# Shaping a minibinder against SecB

The target is the preprotein translocase subunit SecB from Staphylococcaceae. Its binding site combines a largely nonpolar helical surface with a strand near the amino terminus and neighbouring loops.

Target sequence: MAGISFINYVVDAMYYKTNPHFDAENNKEIFINEEIFADIDIDNEKNVAIVTLKAELVETNEVPFSFEASIVGYFEFNLEESDGNSFKDFLETNAIAILFPYLRSIVSELTGKSNRFPSYNMPVRNIAHELSSKGNISIKEN

Starting minibinder, 91 residues: GKLEVLNKIKERFEEDPDYEVELDEEEEVLEVRITAPKEDATKTGMDIAAEAFSVANKYGKNLDTEPFEEPSEDSDDPDLVDVVVKIYVLN

Predicted structure:
Amino acid sequence: MAGISFINYVVDAMYYKTNPHFDAENNKEIFINEEIFADIDIDNEKNVAIVTLKAELVETNEVPFSFEASIVGYFEFNLEESDGNSFKDFLETNAIAILFPYLRSIVSELTGKSNRFPSYNMPVRNIAHELSSKGNISIKEN
Amino acid sequence: GKLEVLNKIKERFEEDPDYEVELDEEEEVLEVRITAPKEDATKTGMDIAAEAFSVANKYGKNLDTEPFEEPSEDSDDPDLVDVVVKIYVLN
Repeated sequence: MAGISFINYVVDAMYYKTNPHFDAENNKEIFINEEIFADIDIDNEKNVAIVTLKAELVETNEVPFSFEASIVGYFEFNLEESDGNSFKDFLETNAIAILFPYLRSIVSELTGKSNRFPSYNMPVRNIAHELSSKGNISIKEN
Repeated sequence: GKLEVLNKIKERFEEDPDYEVELDEEEEVLEVRITAPKEDATKTGMDIAAEAFSVANKYGKNLDTEPFEEPSEDSDDPDLVDVVVKIYVLN
């Protein structure tokens, strides 16, 4: 049994807009550089947590669209299986990594709905390390 | 190495005969498969990932997991799906 258990997730935001100002002639190569954020809300009394993982692409003249997708995961702590690691430790690493492929799927589906631009597949990567190094993990405990 | 970690994950899932587990050594990917109700497919896939991470953490390794669902033609119940998680070790 793992030190954390996944309970459920929901999608709480999906937003997509094509960029009316995008100039395809002057932007023959398109680089999508989304920002990703994690918000972790821990209830240490009940040993449960909410992890929100959000991807957003802000509109610029260099991108053909903007988007936001947000997934909320619900986790519980298995203290007996923790091997001395804290709930926070598992949430900052494993939980984020577990949610990421689902966020990638949501972004791919969302960006694919335009029938105007190809869907965008966020790259596979060590997302927990990336967010930590960028300071993009926000944690609140009670 | 990566294959050592994937073999340890494979051994963990092989303890339960309901799982079908296949390691592709050339592609360095482990596939874990189990039949589950459609309504539980997401939870089942995330539970597989959580267990795999638990094993990998003991070796200081991180994973990428790719969950998906497939129709199960071996089932009498049309409400069942195969939950599949492909597991890769990250550097």

The binder's second helix lies against target Phe6, Tyr9, Ile98 and Tyr102, while its third and fourth strands reach target Pro101, Val124 and Asn126. Every structure and binding outcome here comes from computational prediction, and none is measured. Each mutant is made from the running best, initially the starting design, and compared with it.

## 1. K43E, G45A and T65E

The binder's helical Lys43 grazes target Phe6 and Ile7, nearby Gly45 grazes target Tyr102, and strand residue Thr65 brushes target Pro101. How do two glutamates and an alanine change affinity? They probably lower it sharply. The mutant cannot be placed reliably, no single edit can be blamed, and the starting design stays.

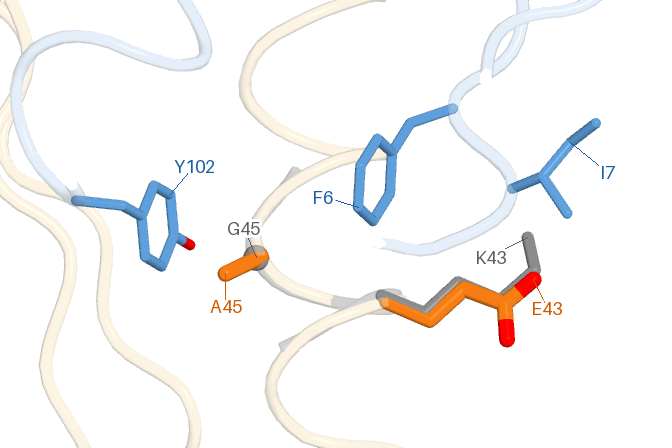
K43E and G45A are laid onto the earlier pose near target Phe6, Ile7 and Tyr102, with old side chains gray, new ones orange and target residues blue. Dashes in these pictures mark polar contacts in a single prediction; only those that persist from model to model count as bonds in the text.

## 2. T42L, A50L and L90V

In the binder's helix, Thr42 meets target Tyr9 and Tyr102, and Ala50 skims target Ala2, Ile4 and Ile98. On its fourth strand, Leu90 meets target Asn126. With T42L, A50L and L90V, would the binder hold more firmly? Yes, far more firmly by prediction, and all three carry forward.

Leu42 adds target Phe6, Leu50 settles against target Ile4, Ser5 and Ile98, and Val90 adds target Arg125. Binder Asp64 also gains a salt bridge to target Arg104. The leucines plausibly cover nonpolar surface better, though this mutant cannot apportion the credit.

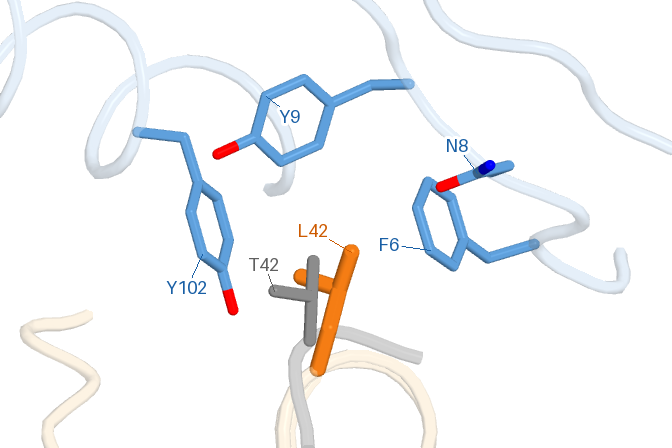
T42L is shown with target Phe6, Asn8, Tyr9 and Tyr102.

## 3. M46L

Met46, on the binder's helix, touches target Phe6, Ile98 and Tyr102. Is the M46L mutant predicted to bind more strongly? No, it appears much weaker. Leu46 loses target Ile98, and binder Leu42 and Leu50 each lose some partners. Branching here may disturb how the helix sits.

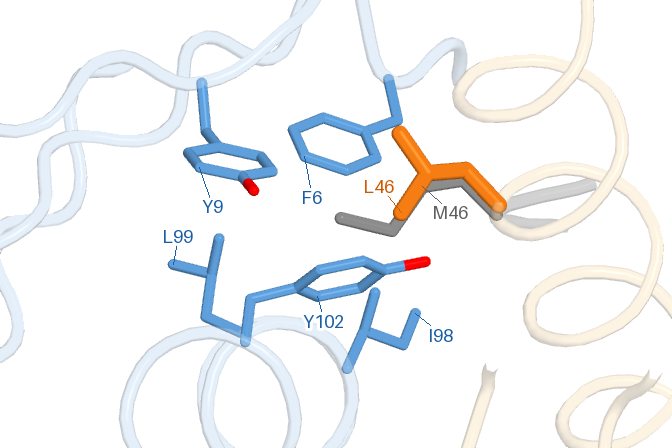
M46L is shown with target Phe6, Ile98 and Tyr102.

## 4. M46Y

M46Y puts an aromatic ring where the binder's flexible methionine meets target Phe6, Ile98 and Tyr102. How is the favorability of binding affected? It is computed to fall steeply. No dependable complex emerges, perhaps because the rigid ring crowds those target side chains.

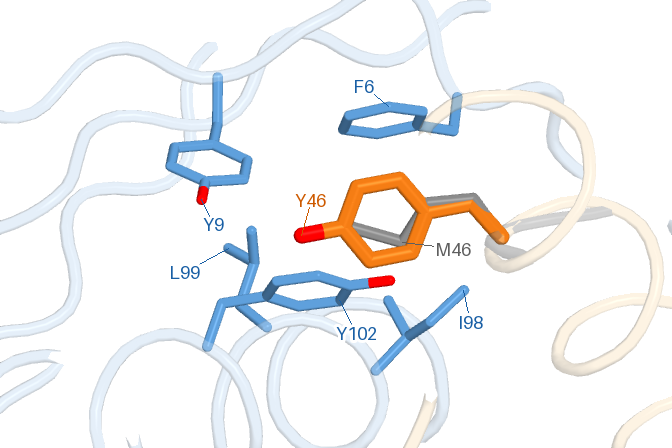
M46Y is laid onto the earlier pose beside target Phe6, Ile98 and Tyr102.

## 5. P67L

Pro67, in the binder's third strand, rests against target Pro101 and Tyr102. How does P67L change affinity? It probably lowers it greatly, and the binder's placement becomes uncertain. Proline's compact ring often sits well against aromatic rings, and leucine may sacrifice both that fit and backbone rigidity.

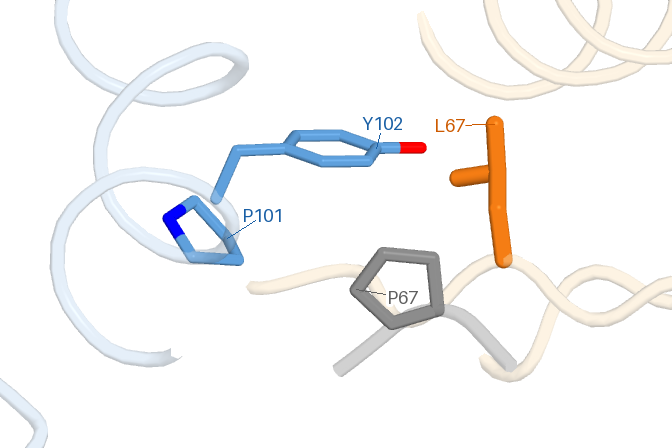
P67L is shown with target Pro101 and Tyr102.

## 6. L63I

Binder Leu63, on the same strand, only brushes target Ala97. Would isoleucine give a firmer hold? No, the predicted hold is far weaker, with no trustworthy arrangement of the pair. So light a contact does not explain this, though moving the branch point might upset the binder's own packing.

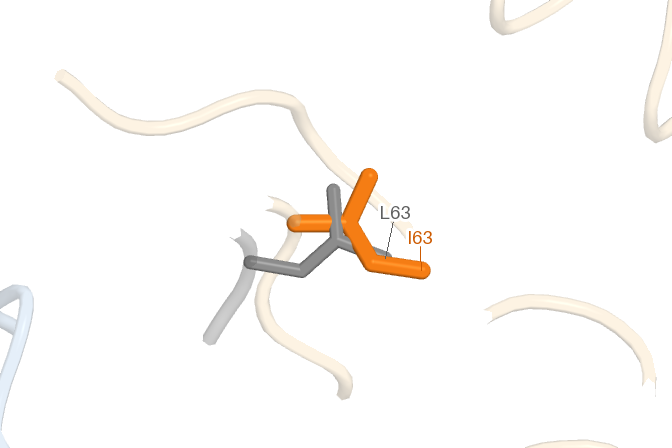
L63I is shown with no target residue near enough to draw.

## 7. M46V, F53I and N57S

Along the binder's helix, Met46 touches target Phe6, Ile98 and Tyr102, Phe53 touches target Asn94 and Ala97, and Asn57 hydrogen-bonds to that same Asn94. What's the verdict on shrinking all three? Unfavorable: much weaker predicted binding.

Val46 keeps methionine's partners, Ile53 trades target Ala97 for Met1 and Ile98, and Ser57 loses the hydrogen bond. That loss may matter, as may placing two beta-branched residues, which branch next to the backbone, in a helix.

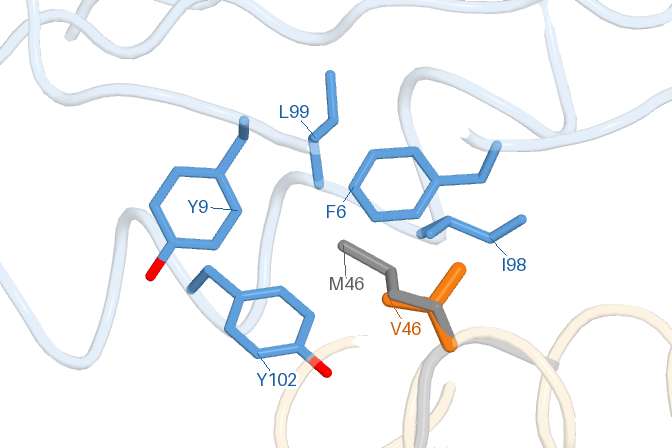
M46V is shown with target Phe6, Ile98 and Tyr102.

## 8. A49F

The binder's helical Ala49 sits against target Ile98. Is A49F predicted to bind more strongly? No, it appears far weaker. Phe49 keeps that contact and adds target Ala97 and Pro101, so contacts alone do not explain the drop. The ring may be too bulky for so close an approach.

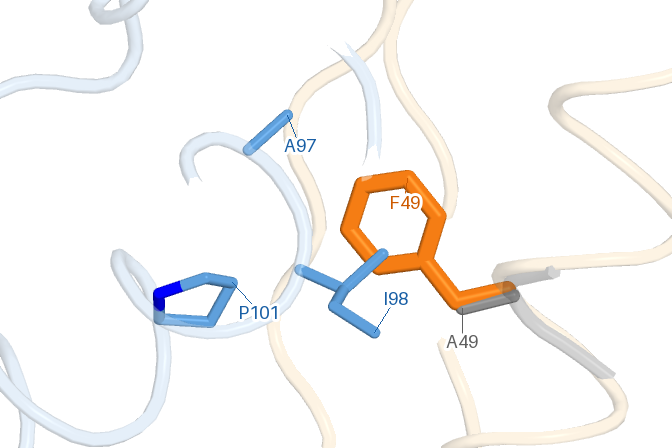
A49F is shown with target Ala97, Ile98 and Pro101.

## 9. V90L

Binder Val90 touches target Arg125 and Asn126, and V90L restores the original leucine. What happens to the favorability of binding? It is predicted to go down. Leu90 loses target Arg125, and binder Asp64 loses its salt bridge and hydrogen bond. Valine thus seems useful in its own right, perhaps because it suits a strand and helps seat this part of the sheet.

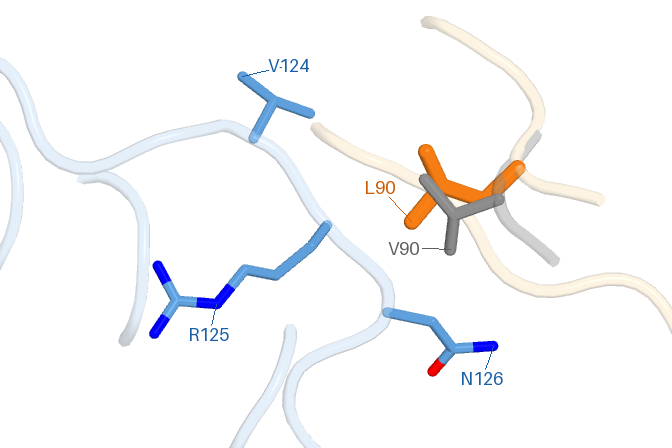
V90L is shown with target Val124, Arg125 and Asn126.

## 10. D64T

Asp64, in the binder's third strand, touches target Phe100 and Val124, pairs with target Arg104 and hydrogen-bonds to the backbone of target Arg125. How does D64T change affinity? It probably lowers it greatly. Thr64 retains only target Val124, and binder Thr65, Tyr88 and Val90 lose contacts too. The carboxylate likely anchors this whole patch.

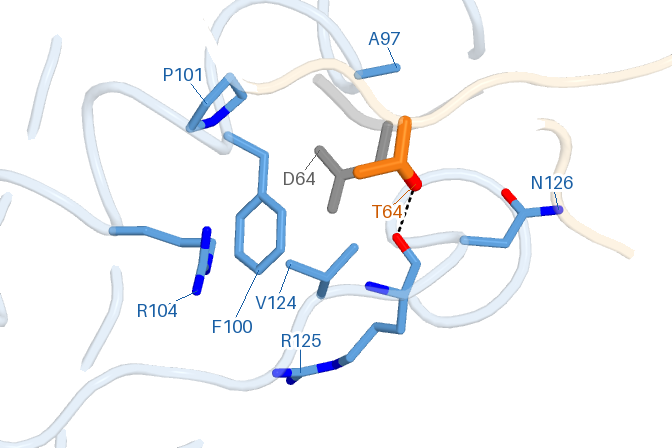
D64T is shown with target Phe100, Arg104, Val124 and Arg125.

## 11. E51P

The binder's helical Glu51 hydrogen-bonds to the backbone of target Met1. With proline there, would the binder hold more firmly? No, it is expected to hold less firmly. Pro51 makes no lasting target contact, and binder Leu50 loses target Ile4 and Ser5. Lacking a backbone amide hydrogen, proline may also distort the helix.

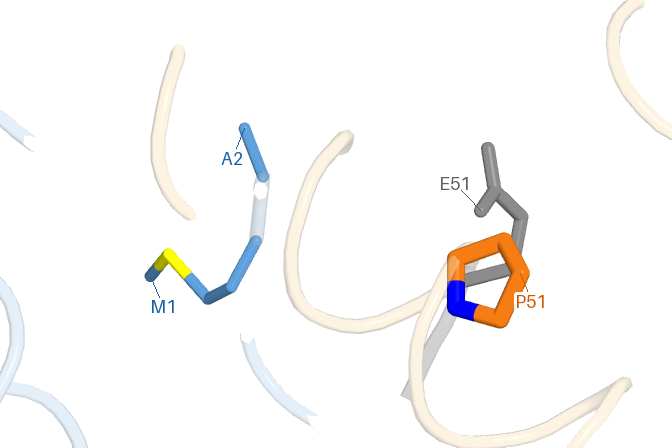
E51P is shown with target Met1 and Ala2.

## 12. K43E, G45Q and D64F

Binder Lys43 and Gly45 skim target Phe6 and Tyr102 respectively, while binder Asp64 bonds with target Arg104 and Arg125. What's the verdict on K43E, G45Q and D64F together? Unfavorable: computed binding is far weaker, and the docking is unresolved. Replacing the carboxylate with a nonpolar ring is a plausible cause, but the helix edits may contribute.

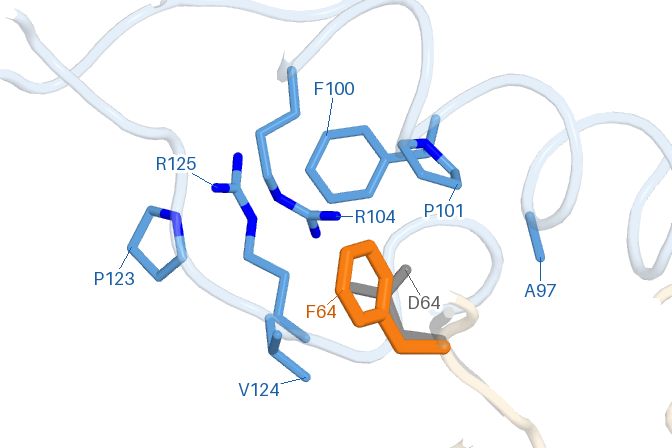
D64F is laid onto the earlier pose near target Phe100, Arg104 and Arg125.

## 13. D64N

D64N keeps the shape of binder Asp64, the partner of target Arg104, while making it neutral. Is this mutant predicted to bind more strongly? No, it appears much weaker and finds no convincing position on the target. Because size hardly changes, the result points to the charge as important.

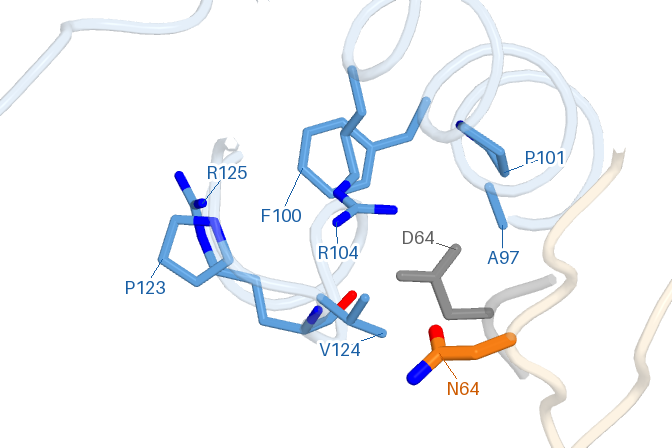
D64N is shown with target Phe100, Arg104, Val124 and Arg125.

## 14. L42P

The binder's helical Leu42 lies against target Phe6, Tyr9 and Tyr102. How does L42P affect the favorability of binding? It drops steeply in the prediction, leaving no reliable complex to inspect. Proline probably reaches less of this aromatic cluster and may strain the helix.

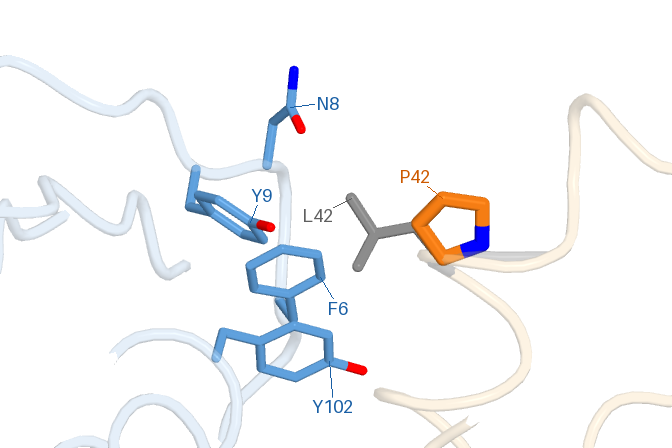
L42P is laid onto the earlier pose beside target Phe6, Tyr9 and Tyr102.

## 15. L42I, T44V and L50F

In the binder's helix, Leu42 meets that aromatic cluster, Thr44 has no consistent target partner, and Leu50 meets target Ile4, Ser5 and Ile98. How do L42I, T44V and L50F change affinity? They probably lower it greatly, and the binding geometry is uncertain. All the replacements are nonpolar, so shape may be at fault, though no edit is isolated.

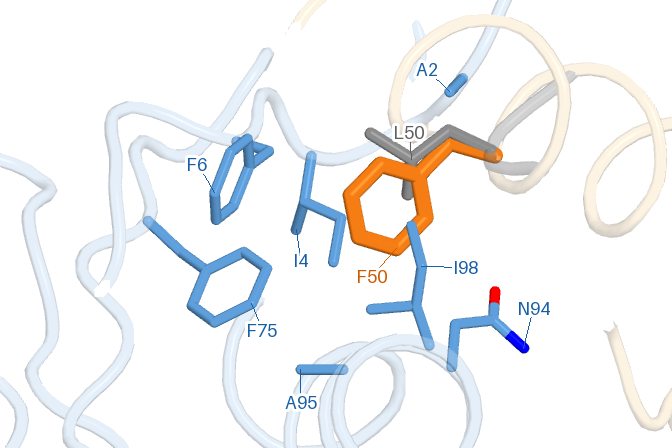
L50F is laid onto the earlier pose near target Ile4, Phe6 and Ile98.

## 16. F53M

Phe53, further along the binder's helix, touches target Asn94 and Ala97. Would methionine give a firmer hold? Yes, the predicted hold is firmer, and F53M joins the running best. Met53 keeps both partners and adds target Ile98. Its flexible chain may follow the target's helical surface better than a flat ring does.

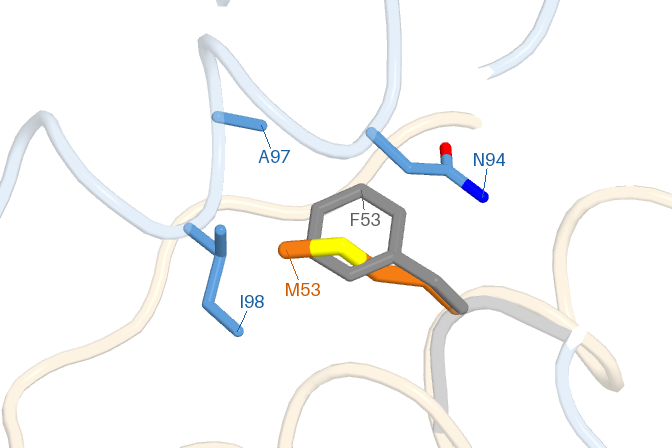
F53M is shown with target Asn94, Ala97 and Ile98.

## 17. L42E, M46W and D64E

Binder Leu42 and Met46 both touch target Phe6 and Tyr102, and binder Asp64 pairs with target Arg104. What's the verdict on L42E, M46W and D64E? Unfavorable: much weaker modelled binding, without a credible bound arrangement. Charge among aromatic rings, tryptophan's bulk or the longer acid's reach could each be responsible.

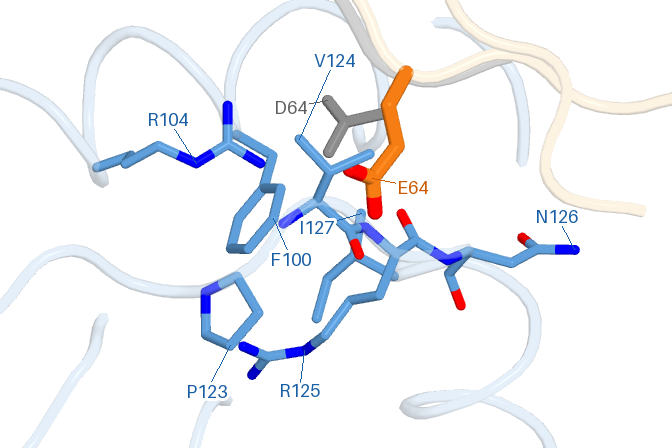
D64E is laid onto the earlier pose near target Phe100, Arg104 and Arg125.

## 18. M46S

M46S puts a small polar residue where binder Met46 meets target Phe6, Ile98 and Tyr102. How is the favorability of binding affected? It is predicted to go up, and the edit carries forward.

Ser46 touches only target Phe6, while binder Leu42 gains target Asn8. Leucine and tyrosine fare poorly here, as do combinations containing valine or tryptophan, although all are tested alongside other differences from this design. One reading is that a tight spot tolerates pliable methionine but prefers a small, unbranched residue.

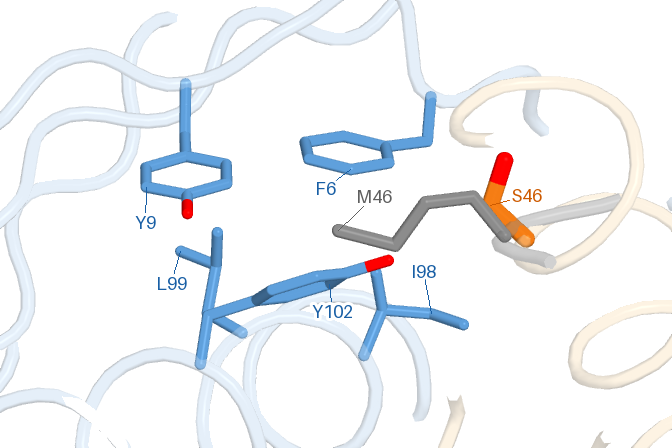
M46S is shown with target Phe6, Ile98 and Tyr102.

## 19. V90N

Val90, on the binder's fourth strand, lies against target Arg125 and Asn126. Is V90N predicted to bind more strongly? No, it appears far weaker, so valine stays. Asn90 loses target Arg125, binder Leu42 loses target Asn8 and Tyr102, and binder Asp64 loses target Phe100. A new salt bridge from binder Glu66 to target Arg104 apparently fails to compensate. Like leucine, asparagine lacks the beta branch that may steady this strand.

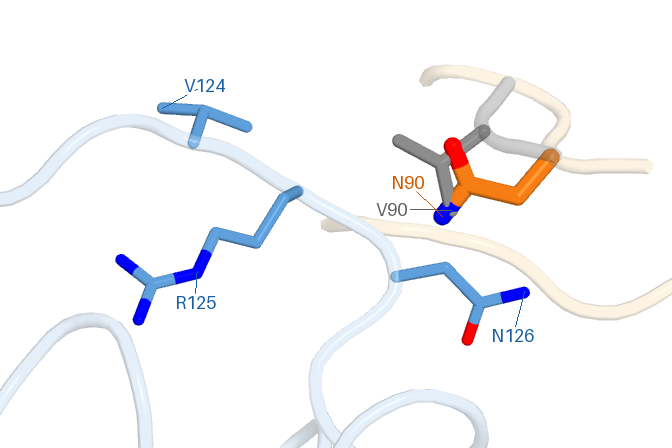
V90N is shown with target Val124, Arg125 and Asn126.

## What this target wants from a binder

The overall best carries T42L, M46S, A50L, F53M and L90V. It is predicted to bind far better than the starting design, and its interface is modelled with confidence.

Final sequence: GKLEVLNKIKERFEEDPDYEVELDEEEEVLEVRITAPKEDALKTGSDIALEAMSVANKYGKNLDTEPFEEPSEDSDDPDLVDVVVKIYVVN

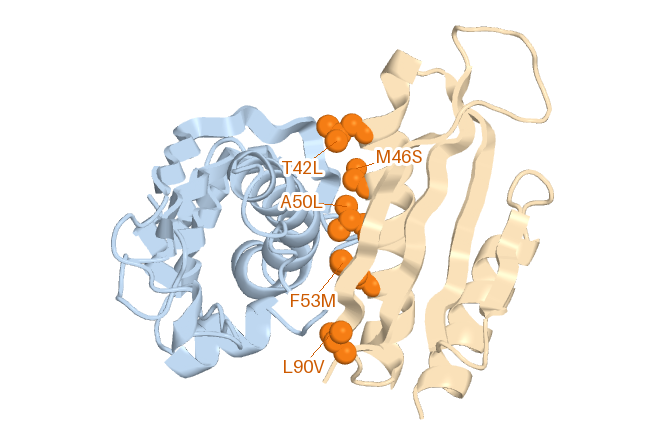
The final complex is shown with the target pale blue, the binder pale orange and side chains that differ from the start as orange spheres.

On the binder's helix, the predictions favor leucine at 42 against target Phe6, Tyr9 and Tyr102, and leucine at 50 against target Ile4, Ser5 and Ile98, although these two arrive together. Between them, small residues do best: serine at 46 and alanine at 49. Flexible methionine at 53 suits target Asn94, Ala97 and Ile98, while glutamate at 51 reaches the backbone of target Met1.

On the binder's strands, the predictions favor aspartate at 64 for its bonds to target Arg104 and Arg125, proline at 67 against target Pro101 and Tyr102, valine at 90 beside the target loop, and leucine at 63.

They disfavor neutralizing binder position 64, placing proline at 42 or 51, and putting branched or aromatic side chains at 46 or a bulky ring at 49. On this surface, predicted binding seems to depend more on the fit of each side chain than on how many target residues it touches.